Shaping a minibinder to a phosphohistidine phosphatase

The surface we are covering is a patchwork of helices and loops, with a little strand at one edge, where aromatic and aliphatic side chains lie among charged ones. It belongs to a phosphohistidine phosphatase from Cytophagia, and our binder is an 81-residue miniprotein. Every structure and outcome here comes from computer prediction, with nothing measured at the bench.

The target sequence is MMKKLLYLVRHGQAEDRAPMFRDFERELTSQGIMDSARMGKYLAQKSTQVDRMVTSSAARAYQTAKVMAEQLGYEQEAIVCVDKLYDGGPQAYLEAVNTTPENCSVLMLFGHNPDITYFGEYLTRSDVSSMEKGAVAIYEFEDLSWAEVSAKTARLLGYESPRQIRLS

The starting binder is LTEGFSLEQRKAFWDMQYAFRLFEIAHRESGGGSAEARALLEERRQEVLAAIDRVRRRLPDNPEVQALAEEKLAFLREVRQ

Backbone model:
Amino acid sequence: MMKKLLYLVRHGQAEDRAPMFRDFERELTSQGIMDSARMGKYLAQKSTQVDRMVTSSAARAYQTAKVMAEQLGYEQEAIVCVDKLYDGGPQAYLEAVNTTPENCSVLMLFGHNPDITYFGEYLTRSDVSSMEKGAVAIYEFEDLSWAEVSAKTARLLGYESPRQIRLS
Amino acid sequence: LTEGFSLEQRKAFWDMQYAFRLFEIAHRESGGGSAEARALLEERRQEVLAAIDRVRRRLPDNPEVQALAEEKLAFLREVRQ
């Protein structure tokens, strides 16, 4: 019996576009950082161990990954940046999953709406609520290689958001 | 501003911006004066300094980036434990 976990993370709250920066360069706000740190700490308290972090190269997603890596004890220099997660559609998320090394059991992907939400719907073949900023959706695969991940191959284990954690 | 940066240059720049934002949060929250808050603030200060060093090595010839780095250094000098 082999189980694999996929964590889909939507980037935290980001600044509005400043005159000298493009959308790609929008950075996390202080609140976005604090929300992502709270989420990372929450997952660390549940003994989450992440084998591979892969993120959109956009500043806000990359910075979300750095915040969570610090809380989860993941080596920040090992974070993998993939440009296609910024604007390559849900297909880019599937490609990131399908190319994950088989010695990894826990993958965390950081990206953007709407594509990250659409990818979750693809994995479960169900309507899934739009992911909130900084939220994490957790998917489980049993007895599959990463290369075999496709439609309807995931079971949704949980969904956590900064708002829900603050209320608890 | 980061148009034309390599991946490593982008990471260095975003890491500097990120480290400084963490310092600002720690500074804002250090008003209570606890030893733990002061220790965190000093840790964040050192992270900003390290991030600036990397930016200066990876982007030595970009005047806008250097000006942003110098602004951060000036702010660090104004904020002393």
């Amino acid at each position: 019996m082999m189980k694999k976990l996929l964590y889909l993370v939507r980037h935290g709250q980001a600044e509005d576009r400043a005159p000298m920066f493009r959308d790609f360069e929008r950075e996390l706000t202080s609140q976005g950082i604090m929300d992502s740190a709270r989420m990372g700490k929450y997952l660390a308290q549940k003994s989450t161990q992440v084998d591979r972090m892969v993120t959109s190269s956009a500043a806000r997603a990359y910075q979300t990954a750095k915040v969570m890596a610090e809380q989860l004890g993941y080596e920040q220099e090992a974070i993998v940046c993939v440009d296609k997660l910024y604007d390559g559609g849900p297909q880019a998320y599937l490609e990131a999953v399908n190319t994950t090394p088989e010695n990894c059991s826990v993958l965390m992907l950081f990206g953007h709406n709407p594509d990250i939400t659409y990818f979750g719907e693809y994995l479960t073949r169900s309507d899934v609520s739009s992911m909130e900023k900084g939220a994490v959706a957790i998917y489980e695969f049993e007895d599959l290689s990463w290369a075999e991940v496709s439609a309807k191959t995931a079971r949704l284990l949980g969904y956590e958001s900064p708002r829900q954690i603050r209320l608890s | 501003l980061t148009e034309g940066f390599s991946l490593e240059q982008r990471k260095a720049f975003w890491d500097m911006q990120y480290a400084f934002r963490l310092f600002e949060i720690a500074h804002r929250e250090s008003g209570g004066g606890s030893a733990e808050a002061r220790a965190l603030l000093e840790e964040r200060r050192q992270e900003v300094l390290a991030a600036i060093d990397r930016v200066r090595r990876r982007l030595p010839d970009n005047p806008e980036v250097q000006a942003l780095a110098e602004e951060k250094l000036a702010f660090l000098r104004e904020v002393r434990q």

The binder lays its first helix across this surface. Its Trp14 rests against the target's Ala59 and Tyr62, its Tyr18 against Gln63, Lys66 and Val67, and its Arg21 and Ile25 against Ser30 and Ile33. Each variant is built on the best design so far, the incumbent, and compared with it. Mutations always refer to the binder.

The E3Y+F13E variant's predicted binding falls far below the incumbent's. Neither new side chain holds a steady contact, and the old ones offered little. Nearby, though, binder Thr2 loses its hydrogen bonds to target Glu25, and binder Arg10 switches its salt bridge from target Asp83 to Glu25. The damage may therefore be indirect.

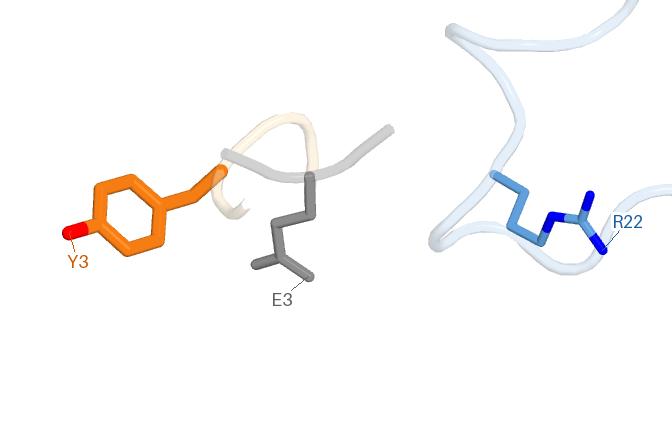
E3Y beside target Arg22, with the old side chain gray, the new one orange and the target's residues blue. The close-ups each come from a single predicted structure, whose polar contacts are dashed; the text counts only contacts that most of the models share.

R21M+I25W, placed in the incumbent, shifts predicted binding sharply for the worse. Binder Arg21 had a salt bridge to target Glu15 and a hydrogen bond to the backbone of Leu28, neither of which methionine's side chain can supply. Tryptophan may also crowd target Ser30 and Ile33. With no reliable pose for the variant, both ideas remain inferences.

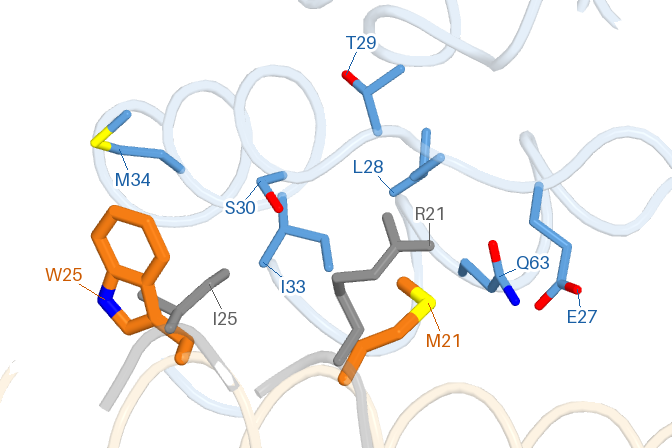
R21M+I25W among target Leu28, Ser30, Ile33 and Met34.

Incorporating T2G+D15G is expected to reduce affinity greatly, and the binder's placement becomes uncertain. The mutations remove the Thr2 hydroxyl beside target Glu25 and the Asp15 carboxylate that engages target Tyr62 and Lys66. Glycine also tends to loosen a helix, a possible extra cost at position 15.

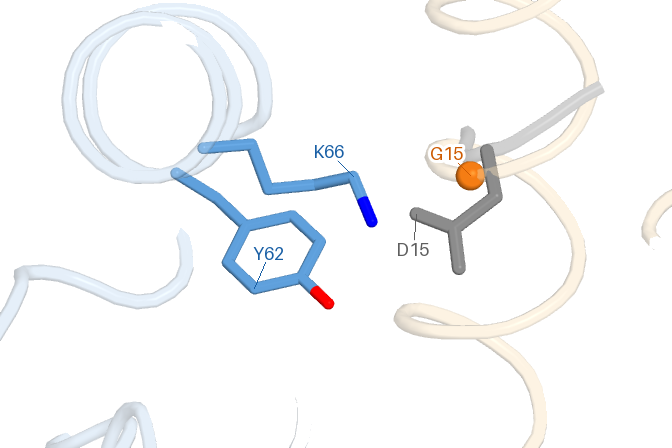
D15G with target Tyr62 and Lys66.

The E3D variant's modelled binding parallels the incumbent's, so we keep the starting design. Where glutamate only grazed the target, aspartate forms a salt bridge with its Arg22 but also sits near its Glu25. Attraction and repulsion may roughly cancel.

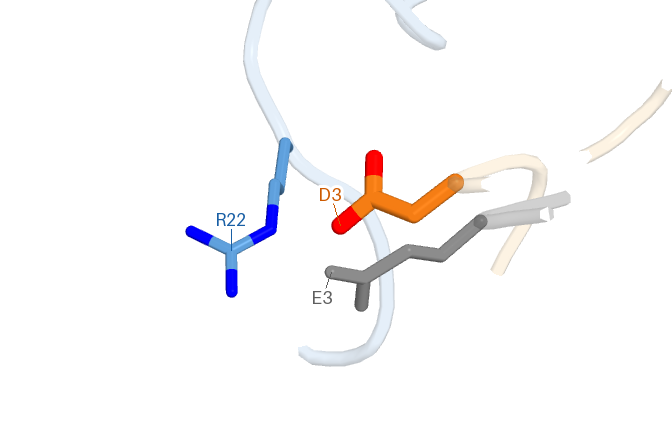
E3D next to target Arg22.

K11L+I25H moves predicted binding strongly in the unfavorable direction, leaving no dependable pose. Binder Lys11 had rested on target Tyr62, and Ile25 on Ser30 and Ile33. Branched leucine may not mimic lysine's long, flexible chain, and polar histidine may suit Ile33 poorly, but we cannot apportion the blame.

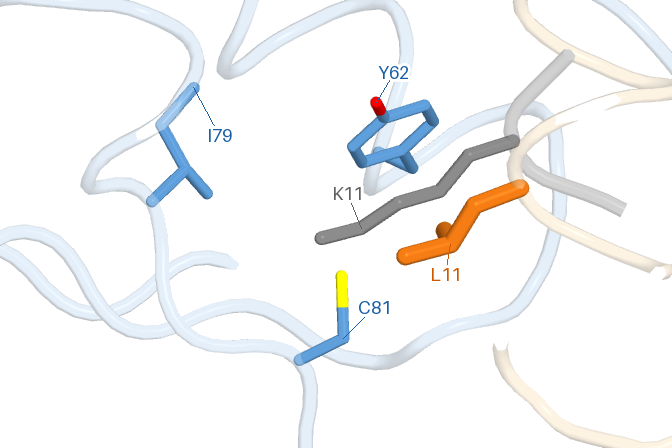
K11L near target Tyr62, Ile79 and Cys81.

Incorporating L1M+L7Q is predicted to boost affinity, and this variant becomes the incumbent. Binder Met1 keeps leucine's contact with target Phe21 and adds a backbone hydrogen bond to Glu25. Binder Gln7 hydrogen-bonds to the backbone of target Cys81, where leucine could only pack. Both ends of this short stretch gain a polar attachment, and either could explain the improvement.

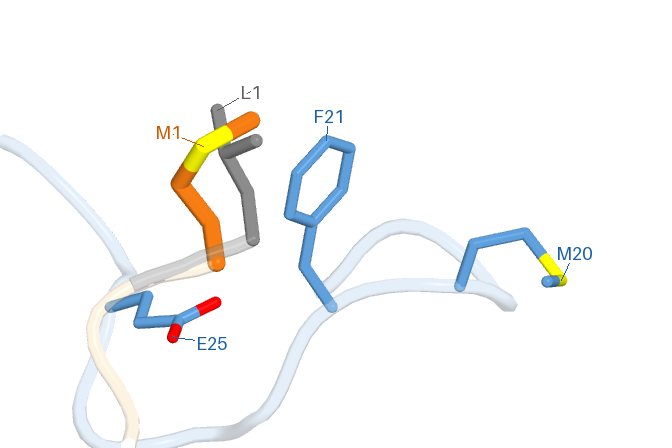
L1M with target Met20, Phe21 and Glu25.

The S6T+Y18F variant underperforms the incumbent in predicted binding. Binder position 6 has no lasting contact either way. Phe18 keeps tyrosine's partners and adds target Ile33, yet binder Ile25 slips off target Ser30, and binder Glu47 comes near the like-charged target Glu70. The contacts give no clear cause.

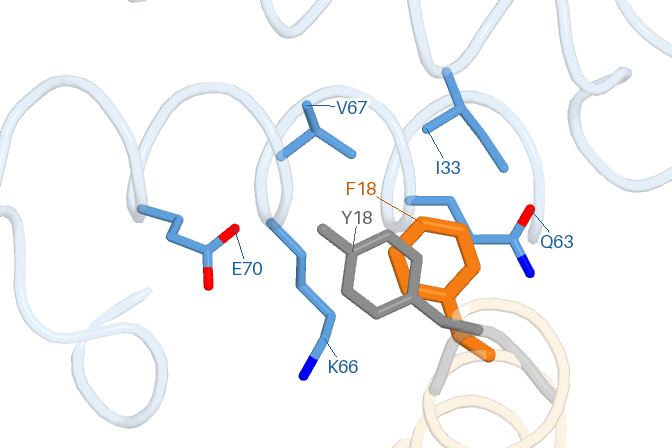
Y18F among target Ile33, Gln63, Lys66, Val67 and Glu70.

W14F+Q17N shifts modelled binding favorably, and we carry both mutations forward. Binder Phe14 stays on target Glu25, Ala59 and Tyr62, trades Glu27 for Phe24, and gains a backbone hydrogen bond with Gln63. Asn17 preserves glutamine's hydrogen bond to target Glu27. Perhaps the smaller pair settles more snugly, though neither earns the credit alone.

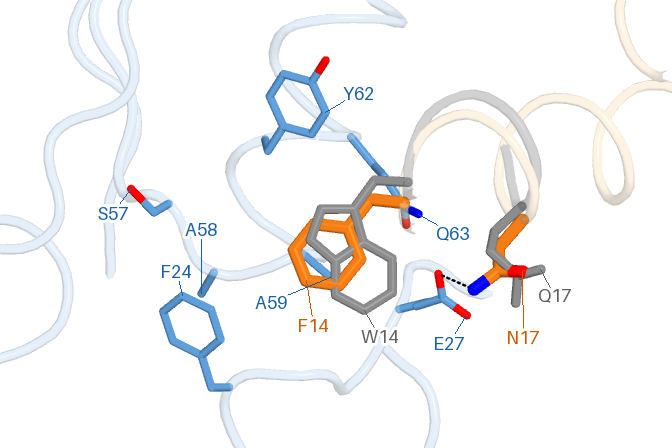
W14F+Q17N with target Phe24, Glu27, Ala59, Tyr62 and Gln63.

Incorporating K11S+R21A should, by the prediction, cut affinity severely, and no convincing pose emerges. Serine is probably too short to replace binder Lys11 against target Tyr62 and Cys81, while alanine cannot reproduce arginine's links to target Glu15 and Leu28.

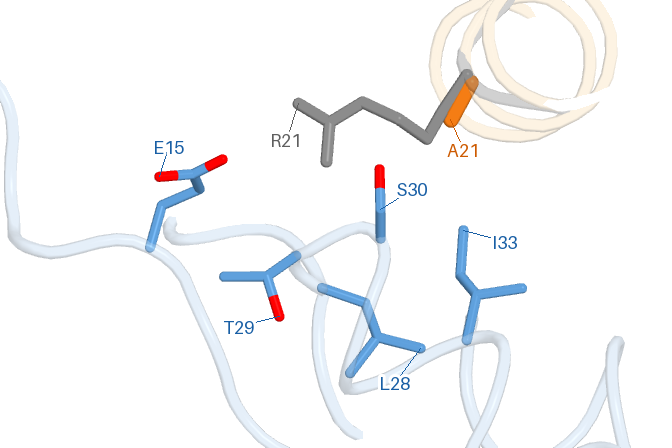
R21A, laid onto the earlier design's pose, near target Glu15, Leu28 and Ile33.

The Y18L variant's computed binding outperforms the incumbent's, and it takes over. Leucine keeps target Gln63 and Val67, lets go of Lys66 and picks up Ile33. This lone mutation suggests that a compact aliphatic group fits here better than a ring, since phenylalanine also reached Ile33 without its variant benefiting. Binder Glu47 again approaches target Glu70, so that alone is unlikely to explain the earlier loss.

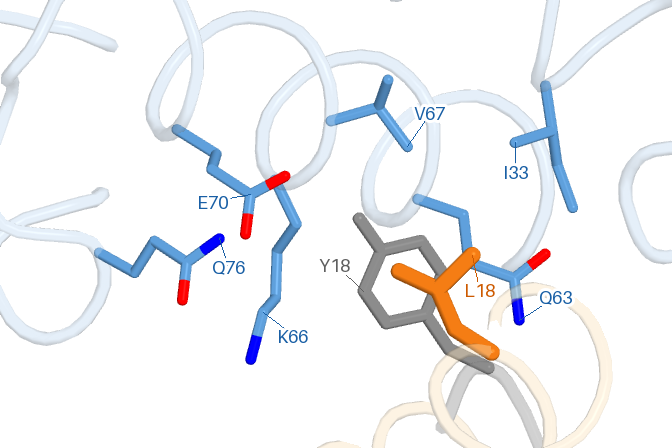
Y18L among target Ile33, Gln63, Lys66 and Val67.

R10D leaves predicted binding about where it was, and the incumbent stays. The binder gives up its salt bridge to target Asp83 and now only brushes Phe24, while its Gln7 finds a hydrogen bond to target Ser57. Even a charge reversal is tolerated, so that salt bridge looks dispensable.

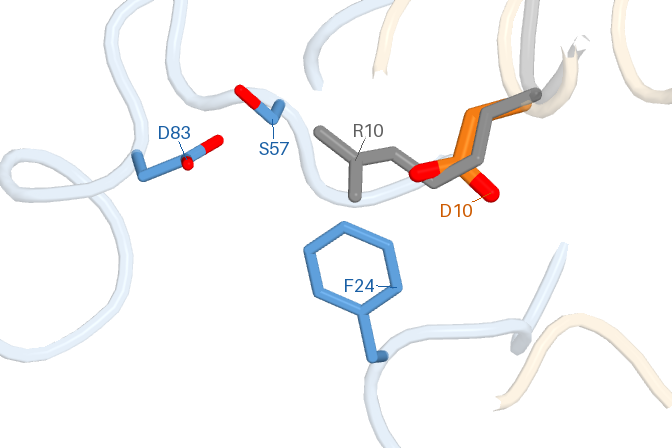
R10D with target Phe24, Ser57 and Asp83.

Incorporating Q7Y+F14N is expected to lower affinity. Binder Tyr7 touches target Cys81 without glutamine's hydrogen bond, and Asn14 retains only Tyr62 of phenylalanine's partners. Binder Lys11 also leaves target Tyr62 and Cys81 to pair with Glu77. Thinner packing at the center is a plausible cause.

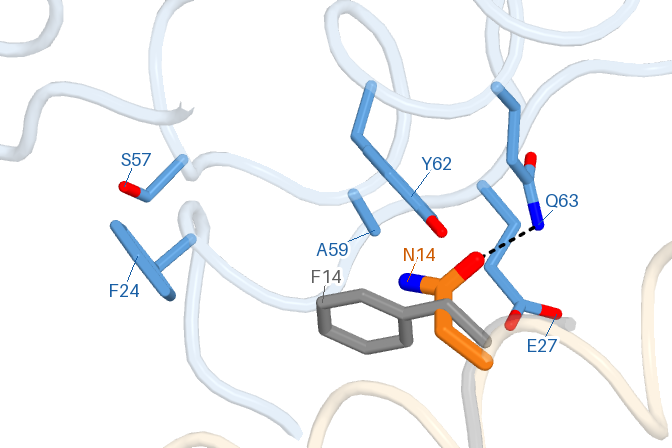
F14N among target Phe24, Ala59, Tyr62 and Gln63.

The D15S+N62H variant roughly matches the incumbent in modelled binding and is not kept. Serine still hydrogen-bonds to target Tyr62 but drops the salt bridge to Lys66, and the binder's own position 62 has no steady contact before or after. The charge at position 15 thus seems optional.

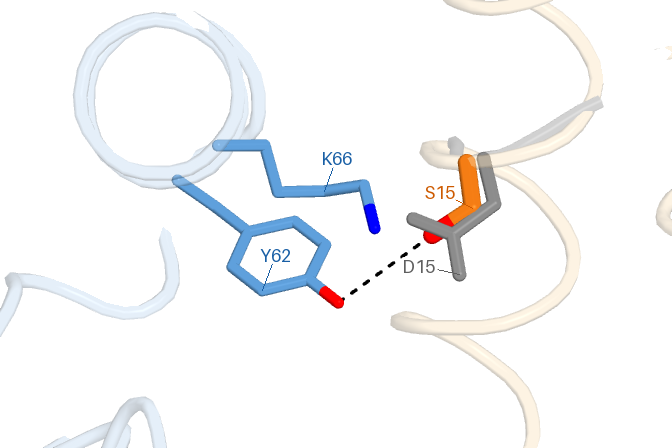
D15S with target Tyr62 and Lys66.

R10I pushes predicted binding far down, with no trustworthy pose. Arginine's contacts with target Phe24 and Asp83 hardly explain this, because aspartate largely did without them. More likely, a branched, nonpolar side chain is a poor fit in this partly polar setting.

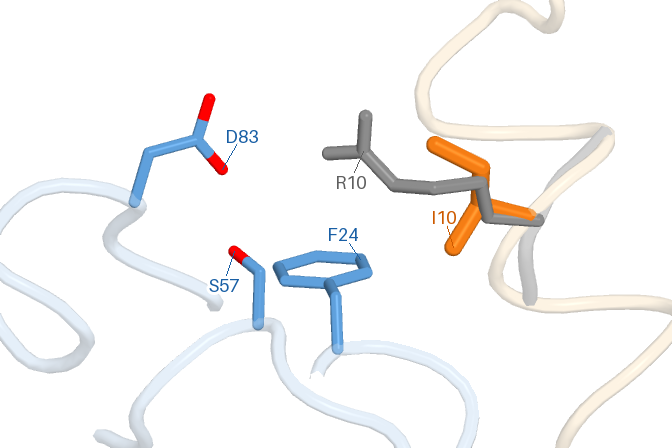
R10I, laid onto the earlier design's pose, near target Phe24, Ser57 and Asp83.

Incorporating R10K+R21L is predicted to weaken affinity. Binder Lys10 stays on target Phe24 without bridging to Asp83, and Leu21 stays on target Ile33 without the bonds to Glu15 and Leu28. Since the Asp83 bridge was dispensable before, suspicion falls mainly on position 21.

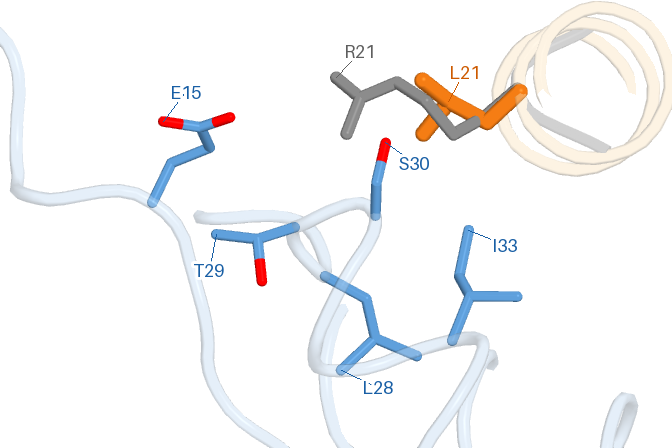
R21L among target Glu15, Leu28, Ser30 and Ile33.

The F14W+E29A variant's predicted binding is on a par with the incumbent's, which we retain. Tryptophan holds target Phe24, Ala59 and Gln63, exchanging Tyr62 for Glu27 and Ala58, while binder Glu29 had only skimmed target Met34. Binder Thr2 and Gln7 each lose a hydrogen bond. Either ring seems acceptable, which cautions against crediting the earlier gain to phenylalanine.

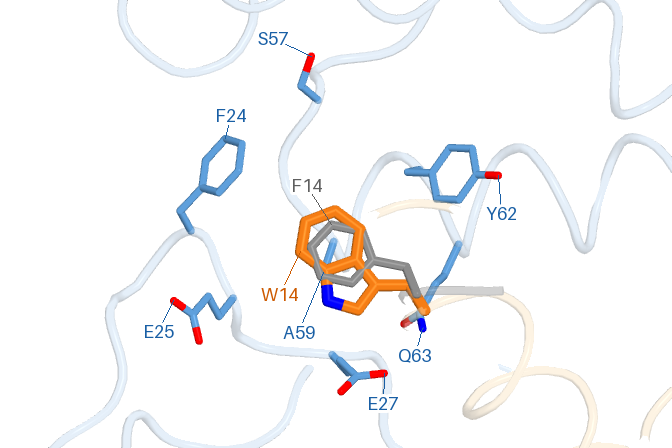
F14W with target Phe24, Glu27, Ala59, Tyr62 and Gln63.

M1L+L18Q shifts computed binding steeply downward. Binder Leu1 keeps the backbone hydrogen bond to target Glu25 and touches Phe21, so little seems lost there. Gln18 hydrogen-bonds to the backbone of target Gln63 but abandons Ile33 and Val67, and binder Leu22 also leaves Ile33. The new polar bond apparently cannot repay the lost hydrophobic packing.

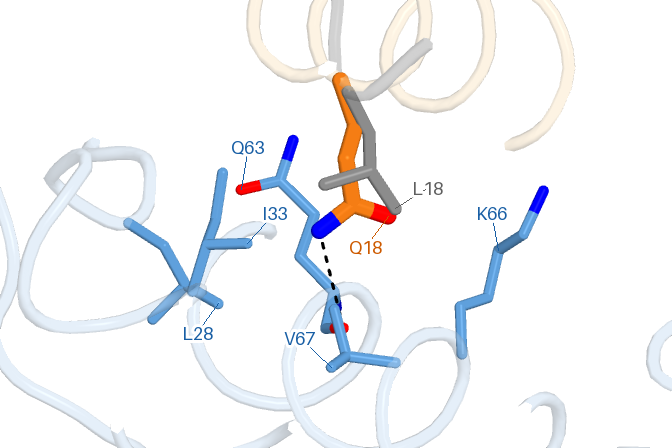
L18Q among target Ile33, Gln63 and Val67.

The best design overall therefore carries L1M+L7Q+W14F+Q17N+Y18L. Its interface is confidently modelled, and its predicted binding is far better than the starting design's.

The final sequence is MTEGFSQEQRKAFFDMNLAFRLFEIAHRESGGGSAEARALLEERRQEVLAAIDRVRRRLPDNPEVQALAEEKLAFLREVRQ

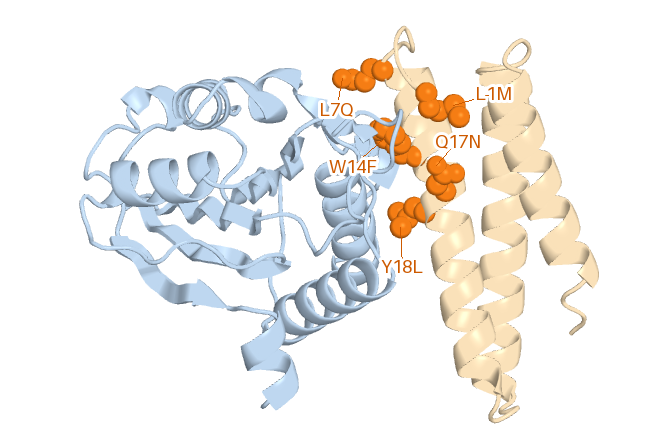
The final complex, with the target pale blue, the binder pale orange and the side chains changed from the start as orange spheres.

So what does this target want? The predictions favor a helix with a hydrophobic center: an aromatic ring at binder position 14 against target Phe24, Ala59 and Tyr62, and leucine at 18 against Ile33 and Val67. They also favor keeping Lys11 on target Tyr62, Ile25 on Ile33, and Arg21 bonded to Glu15 and the Leu28 backbone, although these three were only changed alongside other residues.

Around that center, the favored design has Met1 and Thr2 by target Glu25, Gln7 at the Cys81 backbone, Asn17 at Glu27, and a small hydrogen-bonding residue at 15 for Tyr62. Its salt bridges to target Asp83 and Lys66 appear negotiable. What the predictions discourage is isoleucine at binder position 10 and, on the evidence of paired mutations, polar amides at 14 or 18, glycines at 2 and 15 together, and the loss of arginine at 21.